Redesigning a minibinder against a DUF4304 domain-containing protein

The target is a DUF4304 domain-containing protein from Sanguibacter sp. Leaf3.

Target sequence: MVELLRRAAQSEVLGTVESMALVLSETGWTRGLRSGSWSFVADPSWSVESAGHPPSLSIFVRGDDVQQERWTESLHALLNSGQVGPLRRAEPVWSWSRWFAGDVEISVSLSPQSWHGAHRIPAMMQLAVERADAPAEGLAPDPQCARRRAAEGSAIARWYLAGEDTLPDDVVEMLAADDDPSVVTAVQMNEGQRRIVHDEP

Starting minibinder: MSAEELNEFYEELRDELLEVFVEHLRNGESEEELEKRLYEAFQRFLAKHADNPEDIRDFRKMYRNLVRLIFAKIRDIEEER

Here is the predicted structure of the unmutated complex.
């Protein structure tokens, strides 16, 4: 765990899916059945989901409320200890706590257990490692990918796309005319921060 | 906005999205329908609370974090079946 987090806090490790996979395999994780999924060899209650755009790691652990509180407290102690490297903690503390190392953000959050009749959904803790300044949908998409998302994506995908820092002019126009009011609002709210990218002929 | 207020918003959104998730399990809907319902809940949250661009950016991060947790729970349930 400590070595994984130390290496992941370096922005170069978050650069590609391949570099991320190498770090995971070297630090005691084995590939799961799903692409981008990993399990911890020493304790399978820990799992990882990795993503490529932007590169990120989400580490999950599940258990009862007592176990989750202990895991959360242990991770807070680890992240505050300096063992991962120098981290700056965001103050005040939110329900999801955040630490920063340069352009890397590390966060810890708890999703409590839920009840549906007699059915219990266990609590889950998330430790996320990602670029602090990355847009929700990742780094600026290539113009063709952006057009495809704007034309064919779900409302959620279009809403995230509207928040990108760099978009083609035609994509901005498509999103500004979107049928979904939240997408239109997102485009308008981002107008002052967005850079427009042009396709090569 | 104070940090205490932002924490209250995170918890409010978390609880709303968890209600959507529990309903999904009760009704057996597709994951596509779950994504739609989660997004609709987030739209209502934005309509109630978003007053400026800085809030929108924070609320998007909250939503991304909470959706990741929900889908992690779904994958965990599927692996146990």
């Amino acid at each position: 765990m400590v070595e994984l987090l130390r290496r992941a806090a370096q922005s170069e490790v978050l650069g590609t899916v391949e570099s991320m996979a190498l770090v995971l395999s070297e630090t005691g994780w084995t590939r799961g059945l799903r692409s981008g999924s990993w399990s911890f060899v020493a304790d399978p209650s820990w799992s990882v989901e990795s993503a490529g755009h932007p590169p990120s790691l989400s580490i999950f652990v599940r258990g009862d409320d007592v176990q989750q509180e202990r895991w959360t407290e242990s991770l807070h102690a680890l992240l505050n200890s300096g063992q991962v490297g120098p981290l700056r903690r965001a103050e005040p503390v939110w329900s999801w706590s955040r630490w920063f190392a340069g352009d890397v953000e590390i966060s810890v959050s708890l999703s409590p257990q839920s009840w549906h009749g007699a059915h219990r959904i266990p609590a889950m803790m998330q430790l996320a490692v990602e670029r602090a300044d990355a847009p929700a949908e990742g780094l600026a998409p290539d113009p063709q990918c952006a057009r495809r998302r704007a034309a064919e994506g779900s409302a959620i995908a279009r809403w995230y796309l509207a928040g990108e820092d760099t978009l083609p002019d035609d994509v901005v126009e498509m999103l500004a005319a979107d049928d979904d009011p939240s997408v239109v609002t997102a485009v308008q709210m981002n107008e002052g921060q967005r850079r427009i990218v042009h396709d090569e002929p | 906005m104070s940090a205490e207020e932002l924490n209250e918003f995170y918890e409010e959104l978390r609880d709303e999205l968890l209600e959507v998730f529990v309903e999904h399990l009760r009704n057996g809907e597709s994951e596509e329908e779950l994504e739609k319902r989660l997004y609709e809940a987030f739209q209502r949250f934005l309509a109630k609370h978003a007053d400026n661009p800085e809030d929108i950016r924070d609320f998007r991060k909250m939503y991304r974090n909470l959706v990741r947790l929900i889908f992690a729970k779904i994958r965990d349930i599927e692996e146990e079946r």

The structures, contacts and binding outcomes described here are all computed by a structure prediction model; no assay has measured any of them.

1. The first step is Y39T/N65Y, made on the starting design. Y39, on the binder's helix 2, has no steady contact with the target. N65, on helix 3, hydrogen-bonds to the target's S109, and its backbone bonds to Q126. Applied to this binder, the pair is predicted to be neutral for binding the target, so the starting design remains the current lead. T39 still touches nothing steadily. Y65 lies against W96, S107, A128 and E130, bonds to E130 and keeps the backbone bond to Q126. The larger aromatic ring may gain in packing about what is lost with the S109 bond.

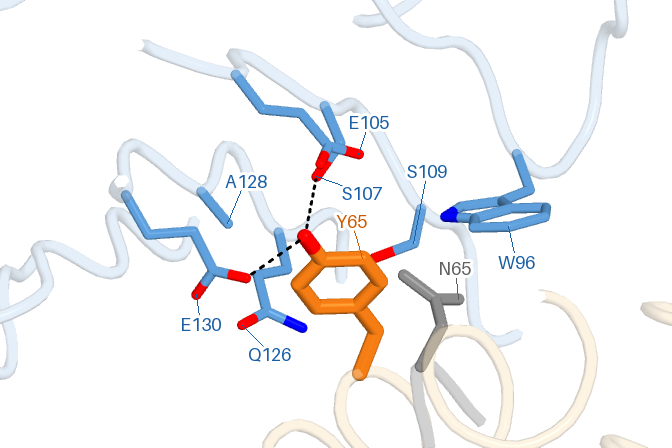
Close-up of N65Y with target residues W96, E105, S107, S109, Q126, A128 and E130; the old side chain is gray, the new one orange and the target's residues blue. Here and below, any dashes link polar atoms that lie close in one sampled model; the description keeps to bonds found in a majority of the models.

2. Next comes Y39R/R60N, again on the starting design. Y39 is still without a steady partner, while R60, on helix 3, rests on the target's W159. The double mutation is predicted to be neutral for binding, and the current lead stays as it was. R39 forms a salt bridge with E164, hydrogen-bonds to the backbone of L139 and packs against L139 and A140. N60 makes only slight contact with A136 and Y160. A new charge pair at one position may be offsetting the shorter side chain at the other, though the two were not tested apart.

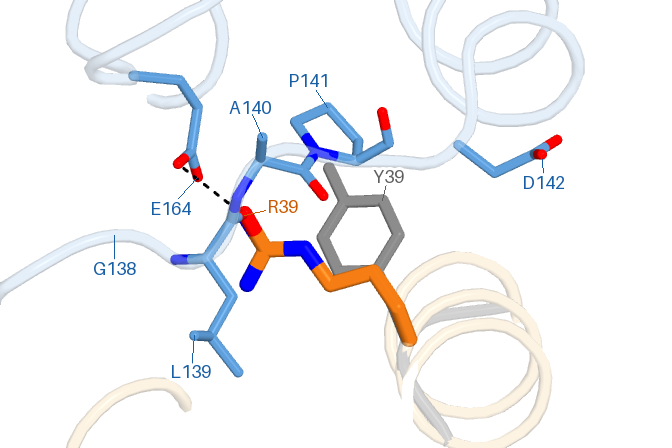
Close-up of Y39R, with the old binder laid onto the new pose, showing target residues G138, L139, A140, P141, D142 and E164.

3. This step changes two neighbors on helix 3, R68K/L69M. R68 forms a salt bridge with the target's E130, and L69 sits against F60, S111, M124 and Q126. In simulations of the complex, the variant is predicted to bind more favorably than the current lead, and both mutations are carried forward. K68 now hydrogen-bonds to S56 and S58. M69 keeps all of the old leucine's neighbors and adds S109, L110 and M125. Methionine's longer, flexible side chain probably suits this largely nonpolar patch, but the benefit can't be assigned to either mutation alone.

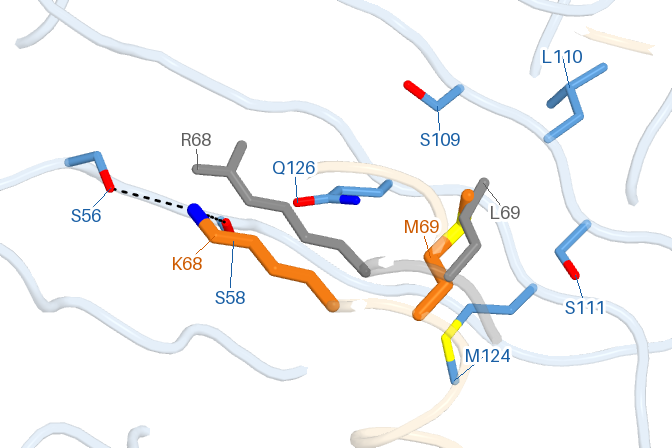
Close-up of R68K and L69M with target residues S56, S58, S109, L110, S111, M124 and Q126.

4. M62L/R64L replaces two more helix 3 residues. M62 packs on the target's W96; R64 pairs with E130 and lies against A136. With both in place, the target is predicted to be engaged far worse than by the current lead, which is kept. L62 still meets W96, but L64 turns to W159 and Y160. The binder shifts, and D58 loses its salt bridge with R98. A likely factor is that leucine has no charge to offer E130.

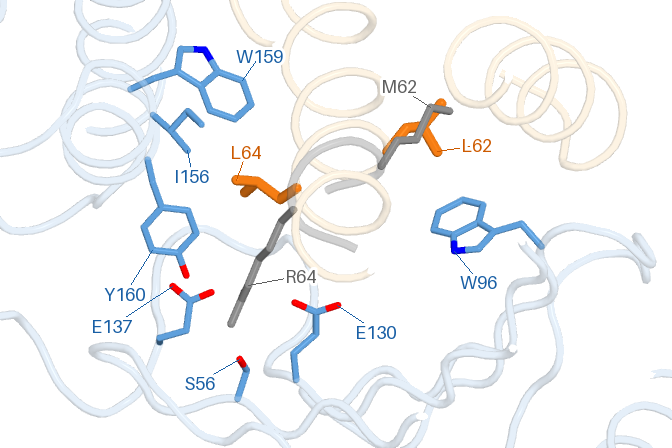
Close-up of M62L and R64L with target residues S56, W96, E130, E137, I156, W159 and Y160.

5. Y63T/D76F also falls on helix 3. Y63 packs on the target's L139, and D76 forms a salt bridge with R62. The substitutions reduce predicted affinity for the target, and the current lead stands. T63 makes only faint contact with Y160. F76 lies against R62 and P122. Phenylalanine adds nonpolar surface but can't replace the negative charge facing R62, which may explain part of the loss; the smaller residue at 63 may contribute too.

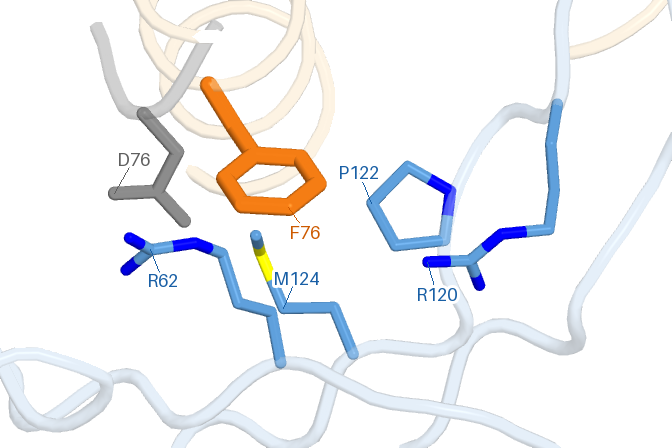
Close-up of D76F with target residues R62, R120, P122 and M124.

6. R57A/K68H comes next. R57, near the start of helix 3, has no steady contact, and K68 hydrogen-bonds to the target's S56 and S58. Applied to this binder, the pair is predicted to be detrimental to binding the target, and it is dropped. A57 also touches nothing steadily. H68 gains neighbors, packing on E49, L57, S58 and F60 and hydrogen-bonding to S58 and the backbone of A51. These local contacts don't explain the result. The whole binder shifts, and the cause remains open.

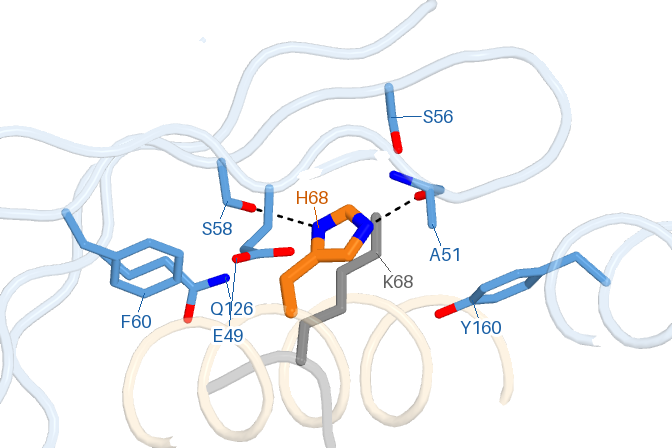
Close-up of K68H with target residues E49, A51, S56, S58, F60, Q126 and Y160.

7. K73V/R75N changes the far part of helix 3. K73 hydrogen-bonds to the target's S111 and to the backbone of P112, and packs on I121 and M124. R75 forms a salt bridge with E49 while lying close to the like-charged R34. The pair is predicted to be unfavorable for binding, so the current lead is unchanged. V73 keeps only M124, and N75 only R34. Valine can't make the lysine's hydrogen bonds, and asparagine has no charge for E49; either loss could matter.

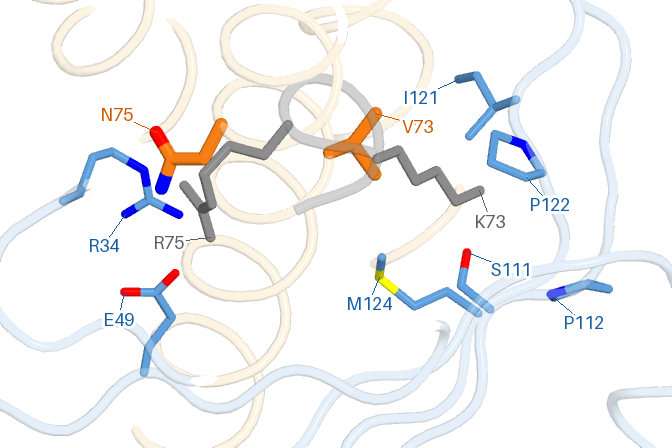
Close-up of K73V and R75N with target residues R34, E49, S111, P112, I121, P122 and M124.

8. In P53M/M62V, P53 opens helix 3 without a steady contact, and M62 again packs on the target's W96. In simulations of the complex, this variant is predicted to bind less favorably than the current lead, which is retained. M53 finds no steady partner, and V62 still reaches W96. However, the binder shifts, and on helix 1 L6 loses W96 while Y10 loses S109. Valine's smaller side chain may fill the space beside the tryptophan less well.

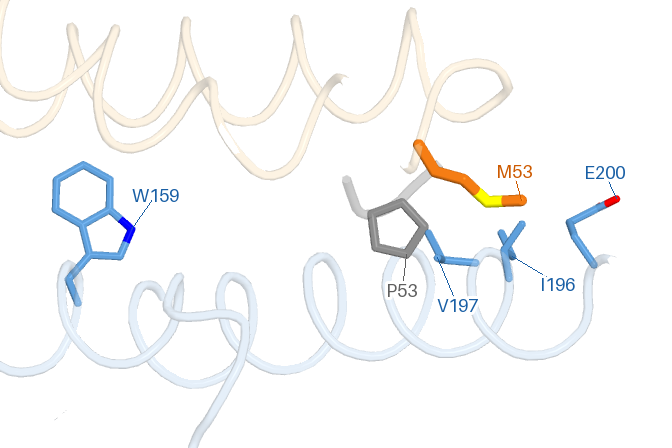
Close-up of P53M with target residues W159, I196, V197 and E200.

9. R14K/M62I pairs a helix 1 mutation with another at position 62. R14 packs on the target's P112, and M62 on W96. With these in place, the target is predicted to be engaged far worse than by the current lead, and neither is kept. K14 has only marginal contact with S111 and P112, while I62 sits on W94 instead of W96. Y10 also loses its hydrogen bond to the backbone of L110. Losing the nonpolar contact with W96 is a plausible contributor, though the mutations were made together.

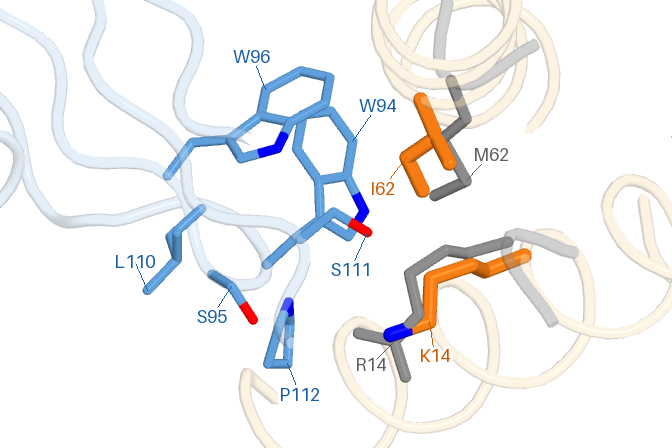
Close-up of R14K and M62I with target residues W94, S95, W96, L110, S111 and P112.

10. D58Q/R81Y pairs a residue near the start of helix 3 with one in the tail beyond it. D58 forms a salt bridge with the target's R98; R81, in the tail, has no steady contact. The substitutions reduce predicted affinity for the target, and the current lead holds. Q58 hydrogen-bonds to R98, and Y81 only grazes H119. Glutamine is polar but uncharged, so it probably holds R98 less strongly than aspartate does. The binder also shifts, and R64 loses its salt bridge with E130.

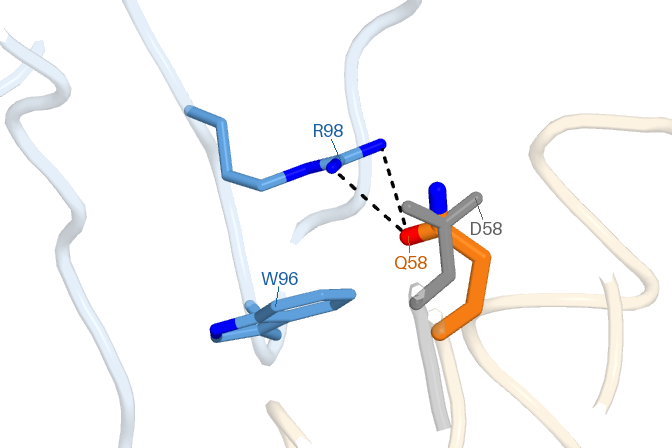
Close-up of D58Q with target residues W96 and R98.

11. N7A/L46M combines a helix 1 residue with one on helix 2. The side chain of N7 hydrogen-bonds to the backbone of the target's S95, while L46 has no steady contact. Applied to this binder, the pair is predicted to be detrimental to binding the target, and the current lead remains. A7 packs on V93, and M46 still touches nothing steadily. Alanine's side chain can't form a hydrogen bond, so the lost link to S95 is the likeliest reason.

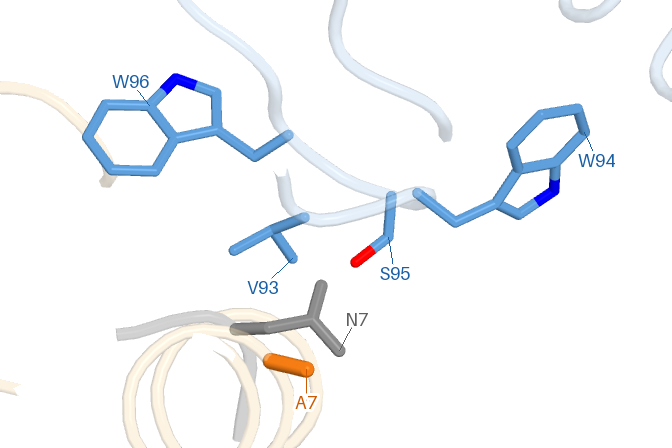
Close-up of N7A with target residues V93, W94, S95 and W96.

12. R60L/K73Y returns to two helix 3 positions. In the current lead, R60 forms a salt bridge with the target's D165, hydrogen-bonds to the backbone of G163 and packs on L139 and E164. K73 bonds to S111 and the backbone of P112, beside I121 and M124. The double mutation is predicted to be unfavorable for binding and is set aside. L60 packs on W159, and Y73 on I121, P122 and M124. Both positions swap polar links for nonpolar contact, which may not be a fair exchange here.

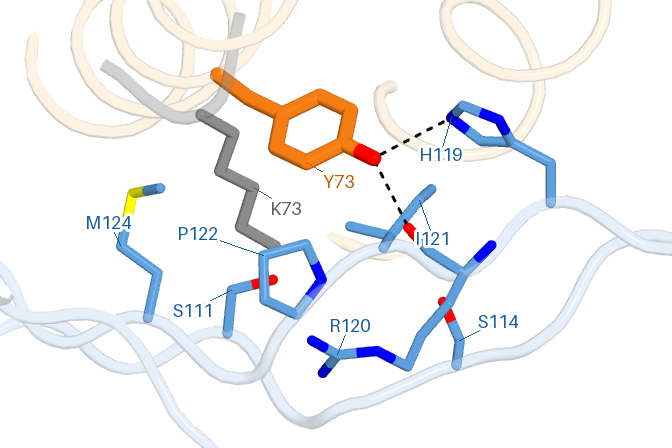
Close-up of K73Y with target residues S111, S114, H119, R120, I121, P122 and M124.

13. In L46I/R64K, L46 is again a residue without a steady partner, and R64 pairs with the target's E130 and packs on A136. In simulations of the complex, the variant is predicted to bind as favorably as the current lead, which stays in place. I46 makes no steady contact either. K64 keeps the salt bridge with E130 but leaves A136. Preserving the positive charge is probably what makes this exchange tolerable.

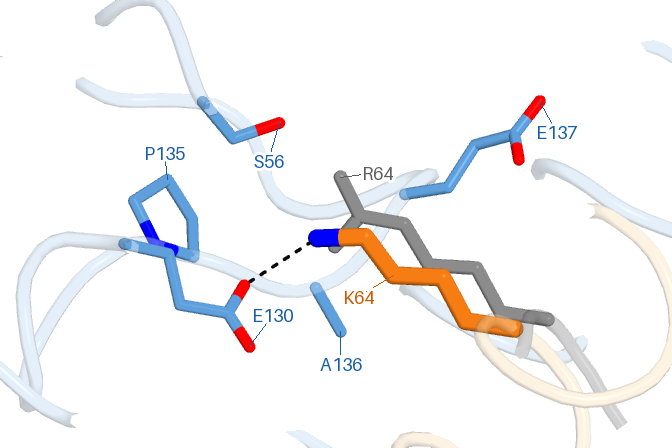
Close-up of R64K with target residues S56, E130, P135, A136 and E137.

14. K61Q/A72S alters two more helix 3 residues. K61 forms a salt bridge with the target's E105 and hydrogen-bonds to the backbone of A132. A72 packs on F60 and M124. With both in place, the target is predicted to be engaged worse than by the current lead, and they are not adopted. Q61 hydrogen-bonds to E105 and packs on W96; S72 keeps its neighbors and bonds to R62. Glutamine's missing charge likely weakens the hold on E105.

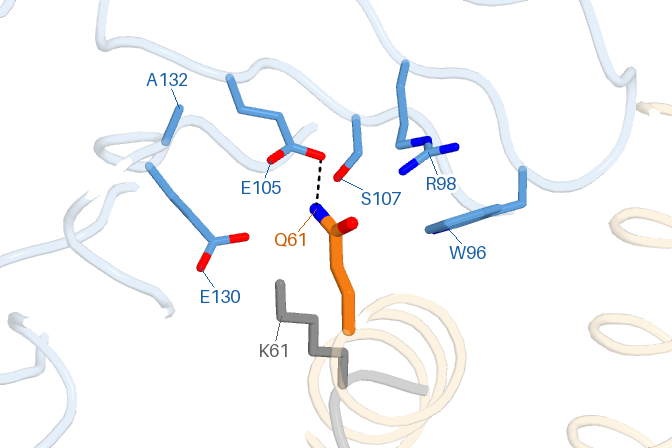
Close-up of K61Q with target residues W96, R98, E105, S107, E130 and A132.

15. L6Q/R57P joins a helix 1 mutation to one near the start of helix 3. L6 packs on the target's W96, and R57 has no steady contact. The substitutions enhance predicted affinity for the target, and both are carried forward. Q6 hydrogen-bonds to W96, while P57 still has no steady partner. The binder shifts: N7 adds a bond to the backbone of W96, and K61 gains a salt bridge with E130. Glutamine's polarity may suit this edge of the site, but the part played by P57 is unclear.

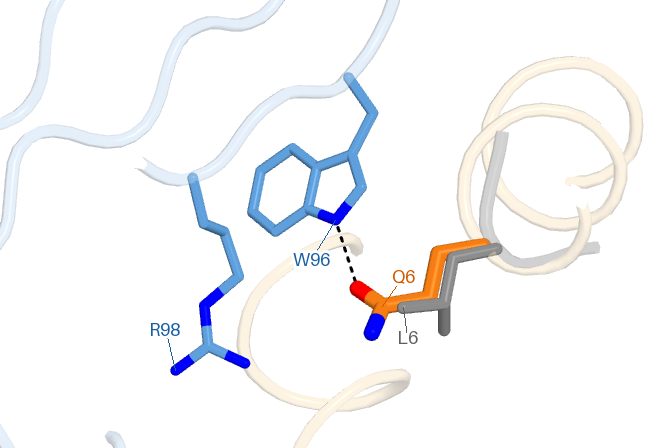
Close-up of L6Q, with the old binder laid onto the new pose, showing target residues W96 and R98.

That variant is the overall best. It carries L6Q, R57P, R68K and L69M, and is predicted to bind far better than the starting design.

Final design: MSAEEQNEFYEELRDELLEVFVEHLRNGESEEELEKRLYEAFQRFLAKHADNPEDIPDFRKMYRNLVKMIFAKIRDIEEER

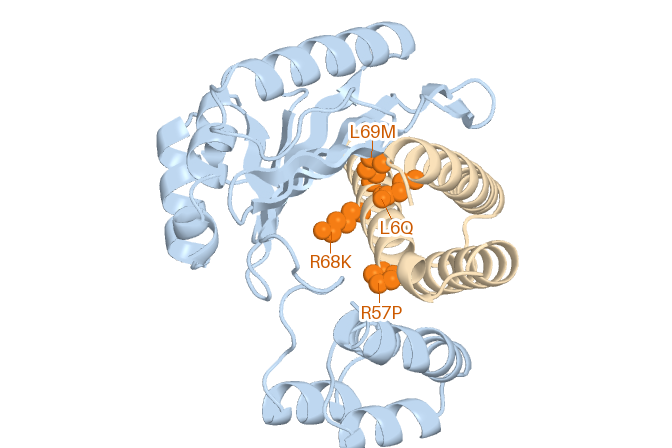
The whole final complex, with the target in pale blue, the binder in pale orange and the side chains that differ from the start as orange spheres.

What this target wants from a binder, as far as the predictions show, is a helix 3 that mixes nonpolar packing with well-placed charge, supported by helix 1. At 69, a long nonpolar side chain suits the patch around F60, S111 and M124, with A72 beside it. At 62, the predictions favor methionine near W96: leucine, valine and isoleucine all came out worse, though each arrived with a partner mutation.

Charge matters around that core. The predictions favor a negative residue at 58 facing R98 and at 76 facing R62, and a positive one at 61 facing E105. Position 64 tolerates arginine or lysine, but the pair containing leucine did much worse. Lysine at 73 combines polar and nonpolar contacts that neither valine nor tyrosine reproduced. At 68, lysine appears in the improved design, while histidine came in a weaker pair. On helix 1, asparagine at 7 and glutamine at 6 offer polar groups to S95 and W96.

The main thing to avoid is trading these charged or hydrogen-bonding side chains for neutral or nonpolar ones, even when the replacement finds new neighbors. Since the mutations were made in pairs, each lesson about a single position remains tentative.